# Interface substitutions in a minibinder against LexA

A lysine projecting from a loop, just ahead of a helix, marked one end of the binding site on the SOS-response transcriptional repressor LexA from *Plesiocystis pacifica*.

Target sequence: MNAMDQLKQCRPLTARQARVLELIQVMTTERGYPPTRRELRDRLGLKSTTSVQEYLKALQAKGRIQLDAKVGRGIRIMGLLYLEK

Starting 77-residue minibinder: MIRRIIRILESGDYTEATFRRVMSIAEQYGDGELYDVASDALIIYLELRAGDDERDRRDLRRLSRRAVELLREILAQ

The predicted pose of the binder on its target:
Amino acid sequence: MNAMDQLKQCRPLTARQARVLELIQVMTTERGYPPTRRELRDRLGLKSTTSVQEYLKALQAKGRIQLDAKVGRGIRIMGLLYLEK
Amino acid sequence: MIRRIIRILESGDYTEATFRRVMSIAEQYGDGELYDVASDALIIYLELRAGDDERDRRDLRRLSRRAVELLREILAQ
Repeated sequence: MNAMDQLKQCRPLTARQARVLELIQVMTTERGYPPTRRELRDRLGLKSTTSVQEYLKALQAKGRIQLDAKVGRGIRIMGLLYLEK
Repeated sequence: MIRRIIRILESGDYTEATFRRVMSIAEQYGDGELYDVASDALIIYLELRAGDDERDRRDLRRLSRRAVELLREILAQ
């Protein structure tokens, strides 16, 4: 196990990061597909999609999501969703 | 280079690059707390650039002070 994997697994989410992940989970569950950055911005009450992107990068760094830049709805939540399938 | 970043954080004269540099330092030293503090600070900074907010200004100052504390601990090693 490399140092990057240990850092990702050992770090809890900050309160701000946890709020974003929870909203992604809720919106995905309600719809059956993940939200866009603009939808997250609007639902979070944020002013900038750049702020949303930085949250998403932080969640990916901690292994809670994967981002696919080639897809408009490319947020994939790791760990929780397949427990309900 | 760390001392210069501390002075910038203490003066409040920071930019986006300031916080990204703190994140890079955190990665180099394996300091997860410093990385999280700098990441949240960067996000708040970007929000302030998009629209001023007194609560966000207060939160950014608090996070910047915490970042300074952690950076000083790195220097003391």

The binder faced the target mainly through helix 3, whose far end met that lysine, target Lys47. All structures and changes in binding came from computation, not measurement. Each variant was made from, and compared with, the working design, the best binder up to that point. Substitutions were carried forward only where stated.

## Helix 3 and its flanks

Binder glycine 32 was changed to aspartate and leucine 46 to glutamate. In helix 3, the glycine had grazed target Arg11 and the leucine had rested on target Thr50. The variant was predicted to underperform the working design. Asp32 formed a salt bridge with target Arg11, and Glu46 touched target Thr50 and Ser51. Binder Glu16 now lay near target Glu54, suggesting crowded negative charge.

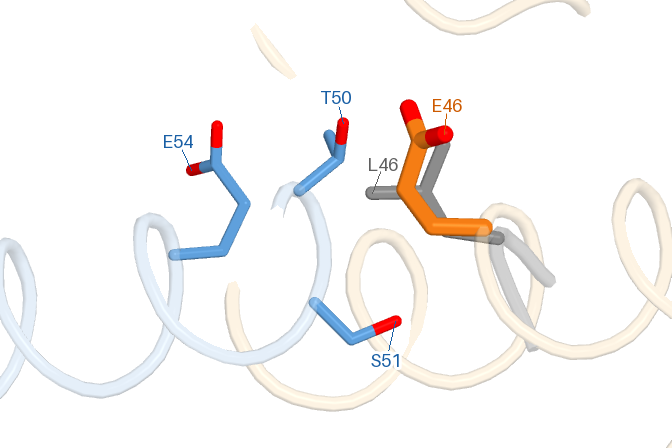
Leucine 46 to glutamate beside target Thr50, Ser51 and Glu54, with the old side chain gray, the new one orange and target residues blue. Only one of the repeated predictions is pictured each time, with dashes for its possible hydrogen bonds; the discussion ignores those that don't recur across predictions.

Binder isoleucine 44, which lay against target Arg16, became leucine, and leucine 46, on target Thr50, became phenylalanine. The modelled interaction was strengthened, and both substitutions were kept. Phe46 reached target Glu54 as well as Thr50, while Leu44 only brushed target Arg16. The binder's Ile43 backbone gained a hydrogen bond to target Ser51, and its Asp53 and Asp56 paired with target Lys47. Broader aromatic packing may have contributed, although neither substitution was tested alone.

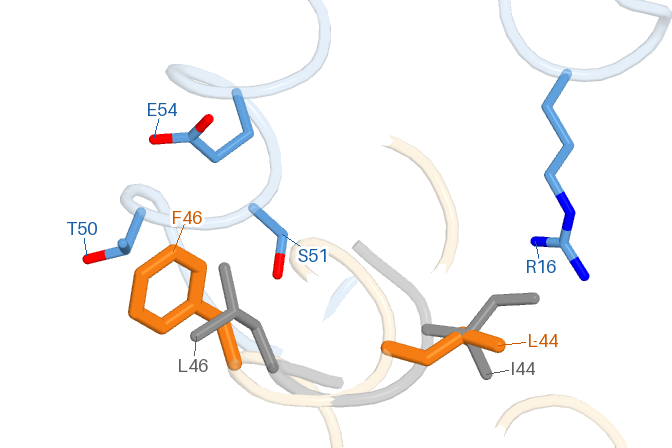
Leucine 46 to phenylalanine and isoleucine 44 to leucine, with target Arg16, Thr50 and Glu54.

Binding was evaluated for arginine 20 to leucine with glutamate 47 to glutamine. Arg20, in helix 2, had paired with target Glu54 near target Lys57. Glu47 had nestled against target Leu46, hydrogen bonding to target Ser51 and the backbone of target Lys47 and Ser48. The pair hurt predicted binding severely. No reliable pose emerged, possibly because both charged anchors were gone.

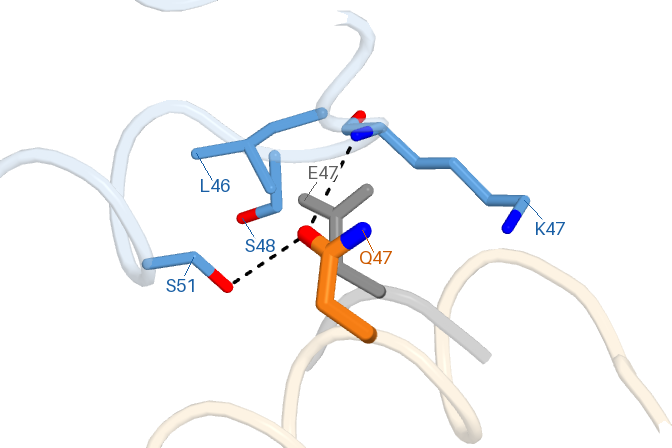
Glutamate 47 to glutamine, with target Leu46, Lys47, Ser48 and Ser51.

Helix 3 was changed by tyrosine 35 to tryptophan and aspartate 36 to tyrosine. Tyr35 had lacked a steady contact, whereas Asp36 had touched target Thr14 and formed salt bridges with target Arg11 and Lys62. A large predicted impairment followed. The binder could not be placed with confidence, perhaps because it no longer complemented that basic patch.

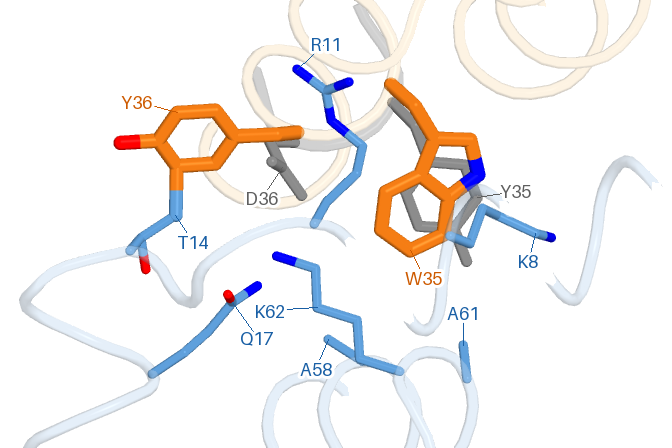
Aspartate 36 to tyrosine and tyrosine 35 to tryptophan, with target Arg11, Thr14 and Lys62.

Binder leucine 34, with no stable target contact, became alanine, and aspartate 36, partner of target Arg11 and Lys62, became asparagine. Computed binding fell below that of the working design. Asn36 still touched target Thr14 and hydrogen bonded to target Lys62, but the salt bridges were lost. The charge probably mattered, although Ala34, also out of contact, could have affected the fold.

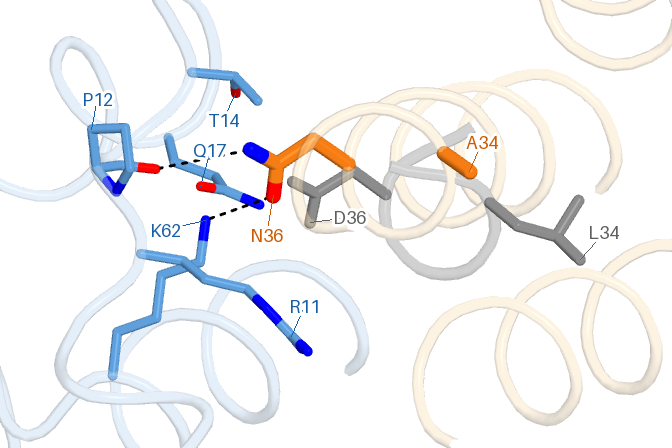
Aspartate 36 to asparagine and leucine 34 to alanine, with target Arg11, Thr14 and Lys62.

## Around target Lys47 and Thr50

Binder alanine 50, which lay against target Lys47, became tyrosine, and aspartate 56, which paired with that lysine from helix 4, became isoleucine. The predicted interaction was greatly weakened. Tyr50 touched target Lys47 and Ser48, while Ile56 made no lasting contact. The lost salt bridge, the added bulk or both may have been responsible.

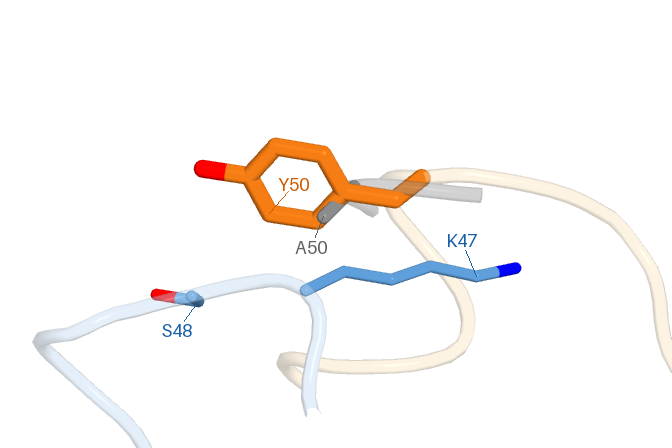
Alanine 50 to tyrosine, with target Lys47 and Ser48.

Phenylalanine 46 to glutamate was evaluated alone, replacing the ring that covered target Thr50 and Glu54. It hurt modelled binding badly. Glu46 touched only target Thr50, and the links from binder Ile43 to target Ser51 and binder Asp53 to target Lys47 disappeared. Binder Glu16 again approached target Glu54. An acid appeared poorly suited to a packing position beside a target carboxylate.

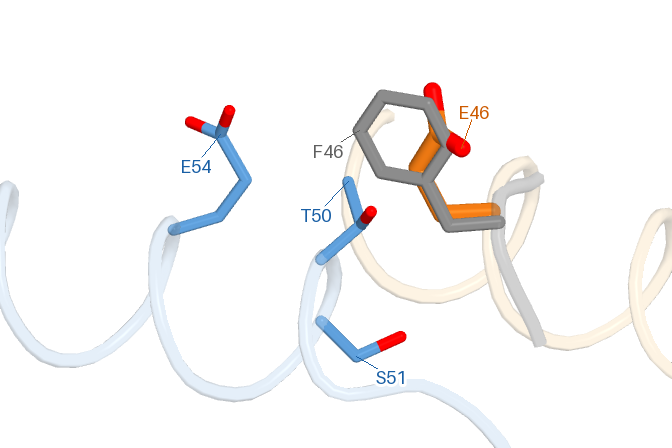
Phenylalanine 46 to glutamate, with target Thr50, Ser51 and Glu54.

The binder was changed by phenylalanine 46 to tyrosine and glutamate 47 to aspartate. The ring had rested on target Thr50 and Glu54, and the acid had held the target loop's backbone. A large loss of predicted binding followed. Both replacements kept those contacts, and Asp47 even added a salt bridge to target Lys47, so the contacts did not explain the result.

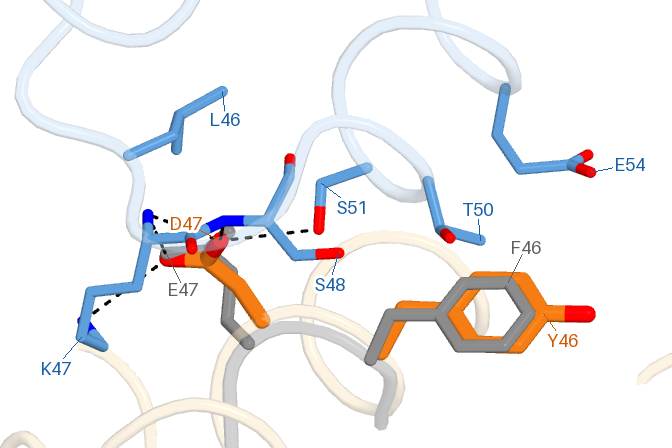
Glutamate 47 to aspartate and phenylalanine 46 to tyrosine, with target Lys47, Ser48, Thr50 and Glu54.

## Target Arg16 and the edges of the site

Binder aspartate 40, which skimmed target Thr14 and Arg16 from helix 3, became glutamine, and aspartate 52, a loop residue without a steady partner, became proline. The variant was predicted to underperform the working design by a wide margin. It had no dependable pose. Proline may have distorted the loop, but this variant could not separate the substitutions.

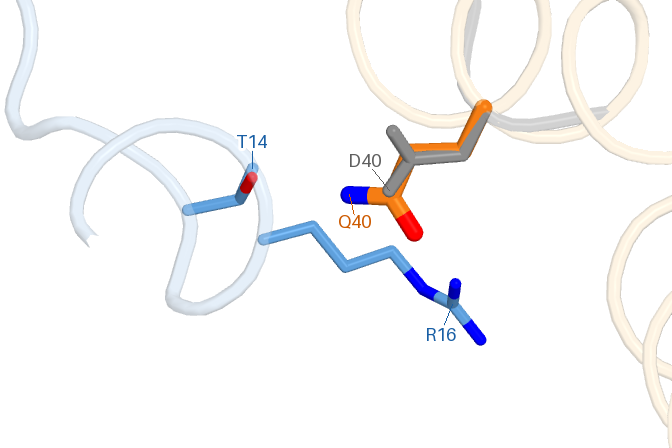
Aspartate 40 to glutamine, overlaid on the earlier design's pose, with target Thr14 and Arg16.

Binder tyrosine 35, without a regular contact, became tryptophan, and aspartate 59, paired with target Arg16 from helix 4, became glutamate. The computed interaction was strengthened, and both entered the working design. Trp35 lay across target Lys8, Ala58 and Ala61, Glu59 kept the salt bridge, and binder Asp36 gained a hydrogen bond to target Gln17. The indole plausibly covered more nonpolar surface, though Glu59 may have contributed. Tyr36 thus seemed the likelier liability in the earlier Trp35 variant.

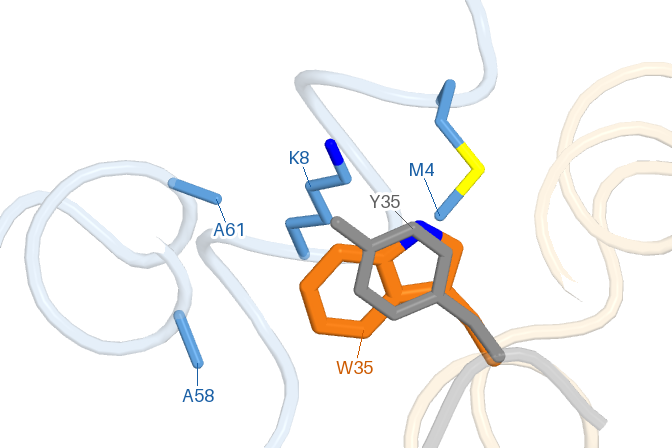
Tyrosine 35 to tryptophan, with target Met4, Lys8, Ala58 and Ala61.

## The target loop and the centre of the interface

Binding was evaluated for glutamate 47 to methionine with alanine 50 to tyrosine. Both original residues had touched target Lys47, and the glutamate had hydrogen bonded to the loop. The pair sharply reduced predicted binding. No trustworthy pose was found, possibly because methionine could not replace those bonds or tyrosine crowded the loop.

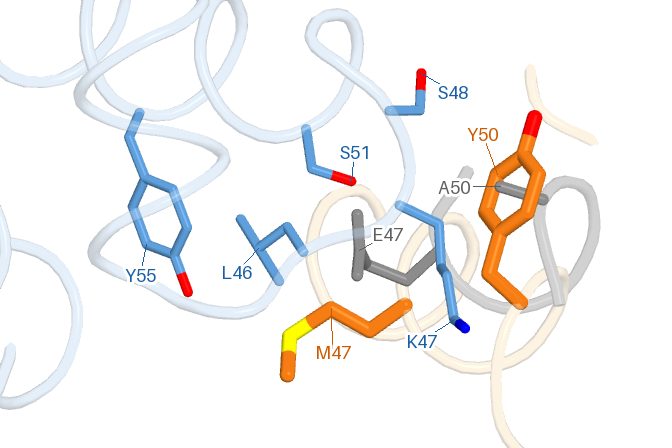
Glutamate 47 to methionine and alanine 50 to tyrosine, with target Lys47, Ser48 and Ser51.

The binder was changed by alanine 26 to lysine and aspartate 40 to alanine. Ala26, in helix 2, had grazed target Met4, and Asp40 had lightly touched target Thr14, Arg16 and Tyr55. Severe impairment was predicted. The pose was uncertain, but a more positive binder may have suited this largely basic surface poorly.

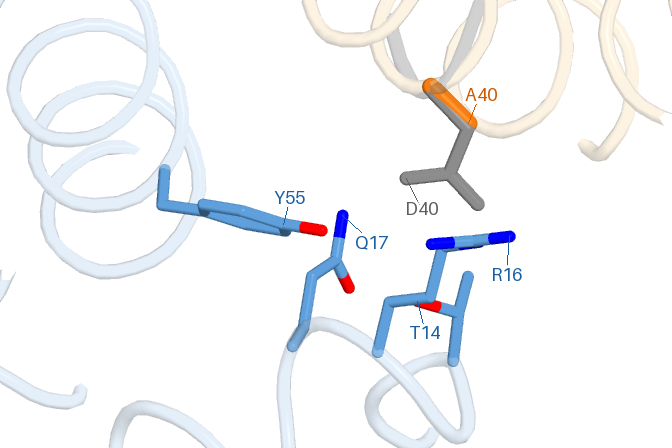
Aspartate 40 to alanine, overlaid on the earlier design's pose, with target Thr14, Arg16 and Tyr55.

Binder glutamate 47, hydrogen bonded to the target loop, became glutamine, and glycine 51, a loop residue skimming target Lys47, became tyrosine. Modelled binding fell far short of the working design's. Tyr51 leaned on target Lys47, which lost its salt bridges to binder Asp53 and Asp56, and binder Arg62 neared target Arg16. Gln47 lacked the hydrogen bond to target Ser48, suggesting that an amide fitted the loop less well than a carboxylate, though either substitution could have caused the loss.

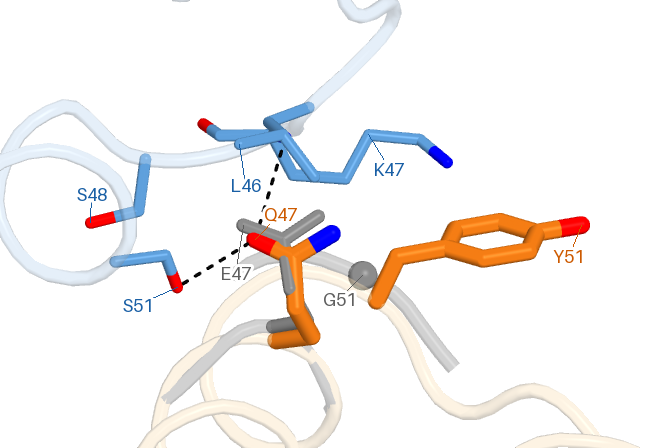
Glutamate 47 to glutamine and glycine 51 to tyrosine, with target Lys47, Ser48 and Ser51.

Binder isoleucine 43, seated on target Ser51, Glu54 and Tyr55, became tyrosine, and leucine 44, by then without a steady contact, became tryptophan. The predicted interaction was much weakened. Tyr43 traded target Glu54 for target Arg16 and Leu46. Trp44 also met target Arg16, which lost its salt bridge to binder Glu59. The larger rings may have overfilled this region.

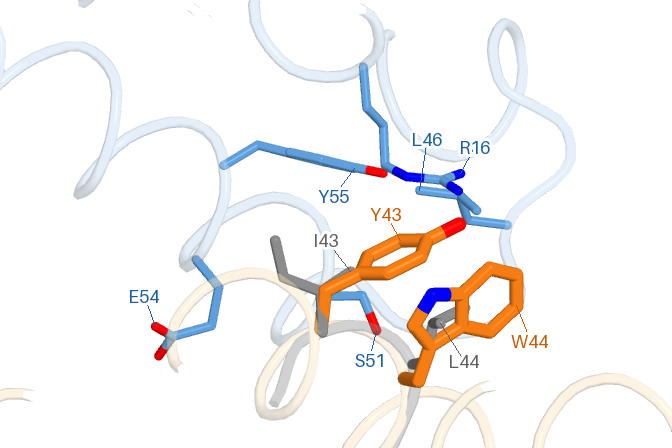
Isoleucine 43 to tyrosine and leucine 44 to tryptophan, with target Arg16, Glu54 and Tyr55.

Phenylalanine 46 to methionine was evaluated with glutamate 47 to lysine, replacing the ring on target Thr50 and Glu54 and the acid on the target loop. The pair hurt computed binding greatly. No pose was well supported. Lysine would probably face repulsion from target Lys47 and could not accept the backbone hydrogen bonds, and losing the ring may have added to the cost.

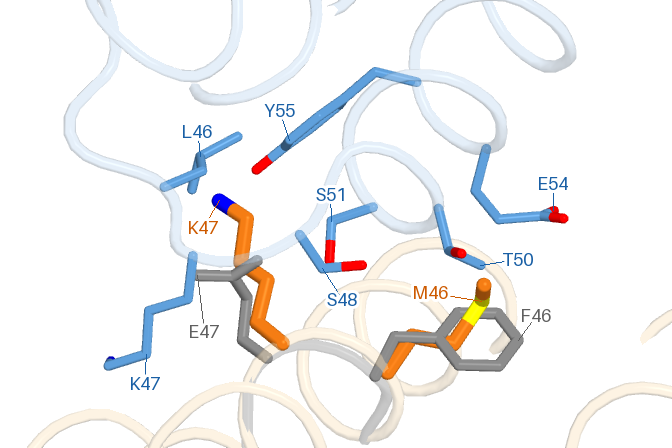
Glutamate 47 to lysine and phenylalanine 46 to methionine, overlaid on the earlier design's pose, with target Lys47, Thr50 and Glu54.

The binder was changed by aspartate 40 to glutamine alone, at a position that had only brushed target Thr14, Arg16 and Tyr55. Predicted binding was enhanced, and the substitution was retained. Gln40 settled against target Arg16 and hydrogen bonded to target Tyr55, probably owing to its longer reach. This implicated Pro52 in the earlier Gln40 variant, although the working design had since changed.

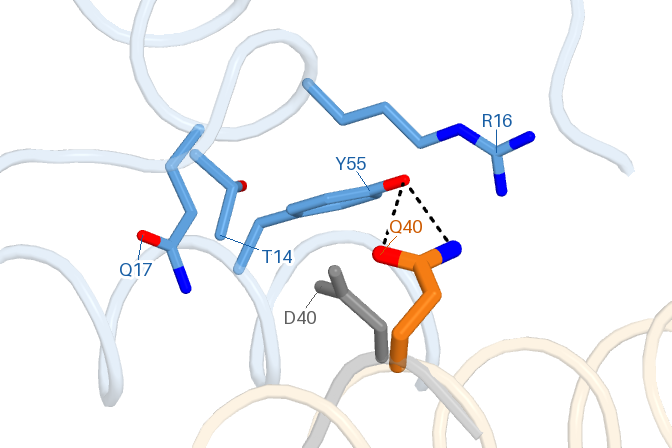
Aspartate 40 to glutamine, with target Thr14, Arg16, Gln17 and Tyr55.

## The whole interface

The best design overall carried Trp35, Gln40, Leu44, Phe46 and Glu59. Its interface was confidently modelled, and it was predicted to bind far better than the starting design.

Final sequence: MIRRIIRILESGDYTEATFRRVMSIAEQYGDGELWDVASQALILYFELRAGDDERDRRELRRLSRRAVELLREILAQ

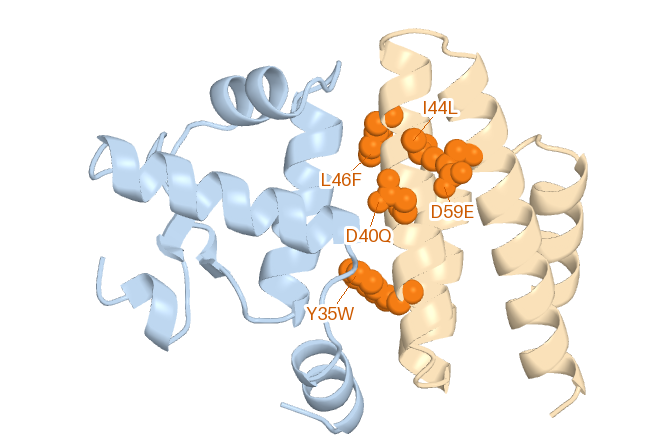
The final complex, with the target pale blue, the binder pale orange and side chains that differ from the start as orange spheres.

The predictions favored a helix 3 with nonpolar side chains of suitable size: Trp35 over target Lys8, Ala58 and Ala61, Ile43 against target Glu54 and Tyr55, and Phe46 over target Thr50 and Glu54. Its preferred polar residues were Asp36 beside target Lys62 and Gln17, Gln40 reaching target Tyr55, and Glu47 holding the backbone of target Lys47 and Ser48. Complementary charges lined the rim, where binder Arg20 met target Glu54, binder Glu27 met target Lys8, binder Asp53 and Asp56 met target Lys47, and binder Glu59 met target Arg16.

The predictions disfavored glutamate at binder position 46. On evidence from paired substitutions only, they also argued against replacing Glu47, removing the charge at 36 or 56, placing proline at 52, or adding bulky rings at 43, 44, 50 or 51.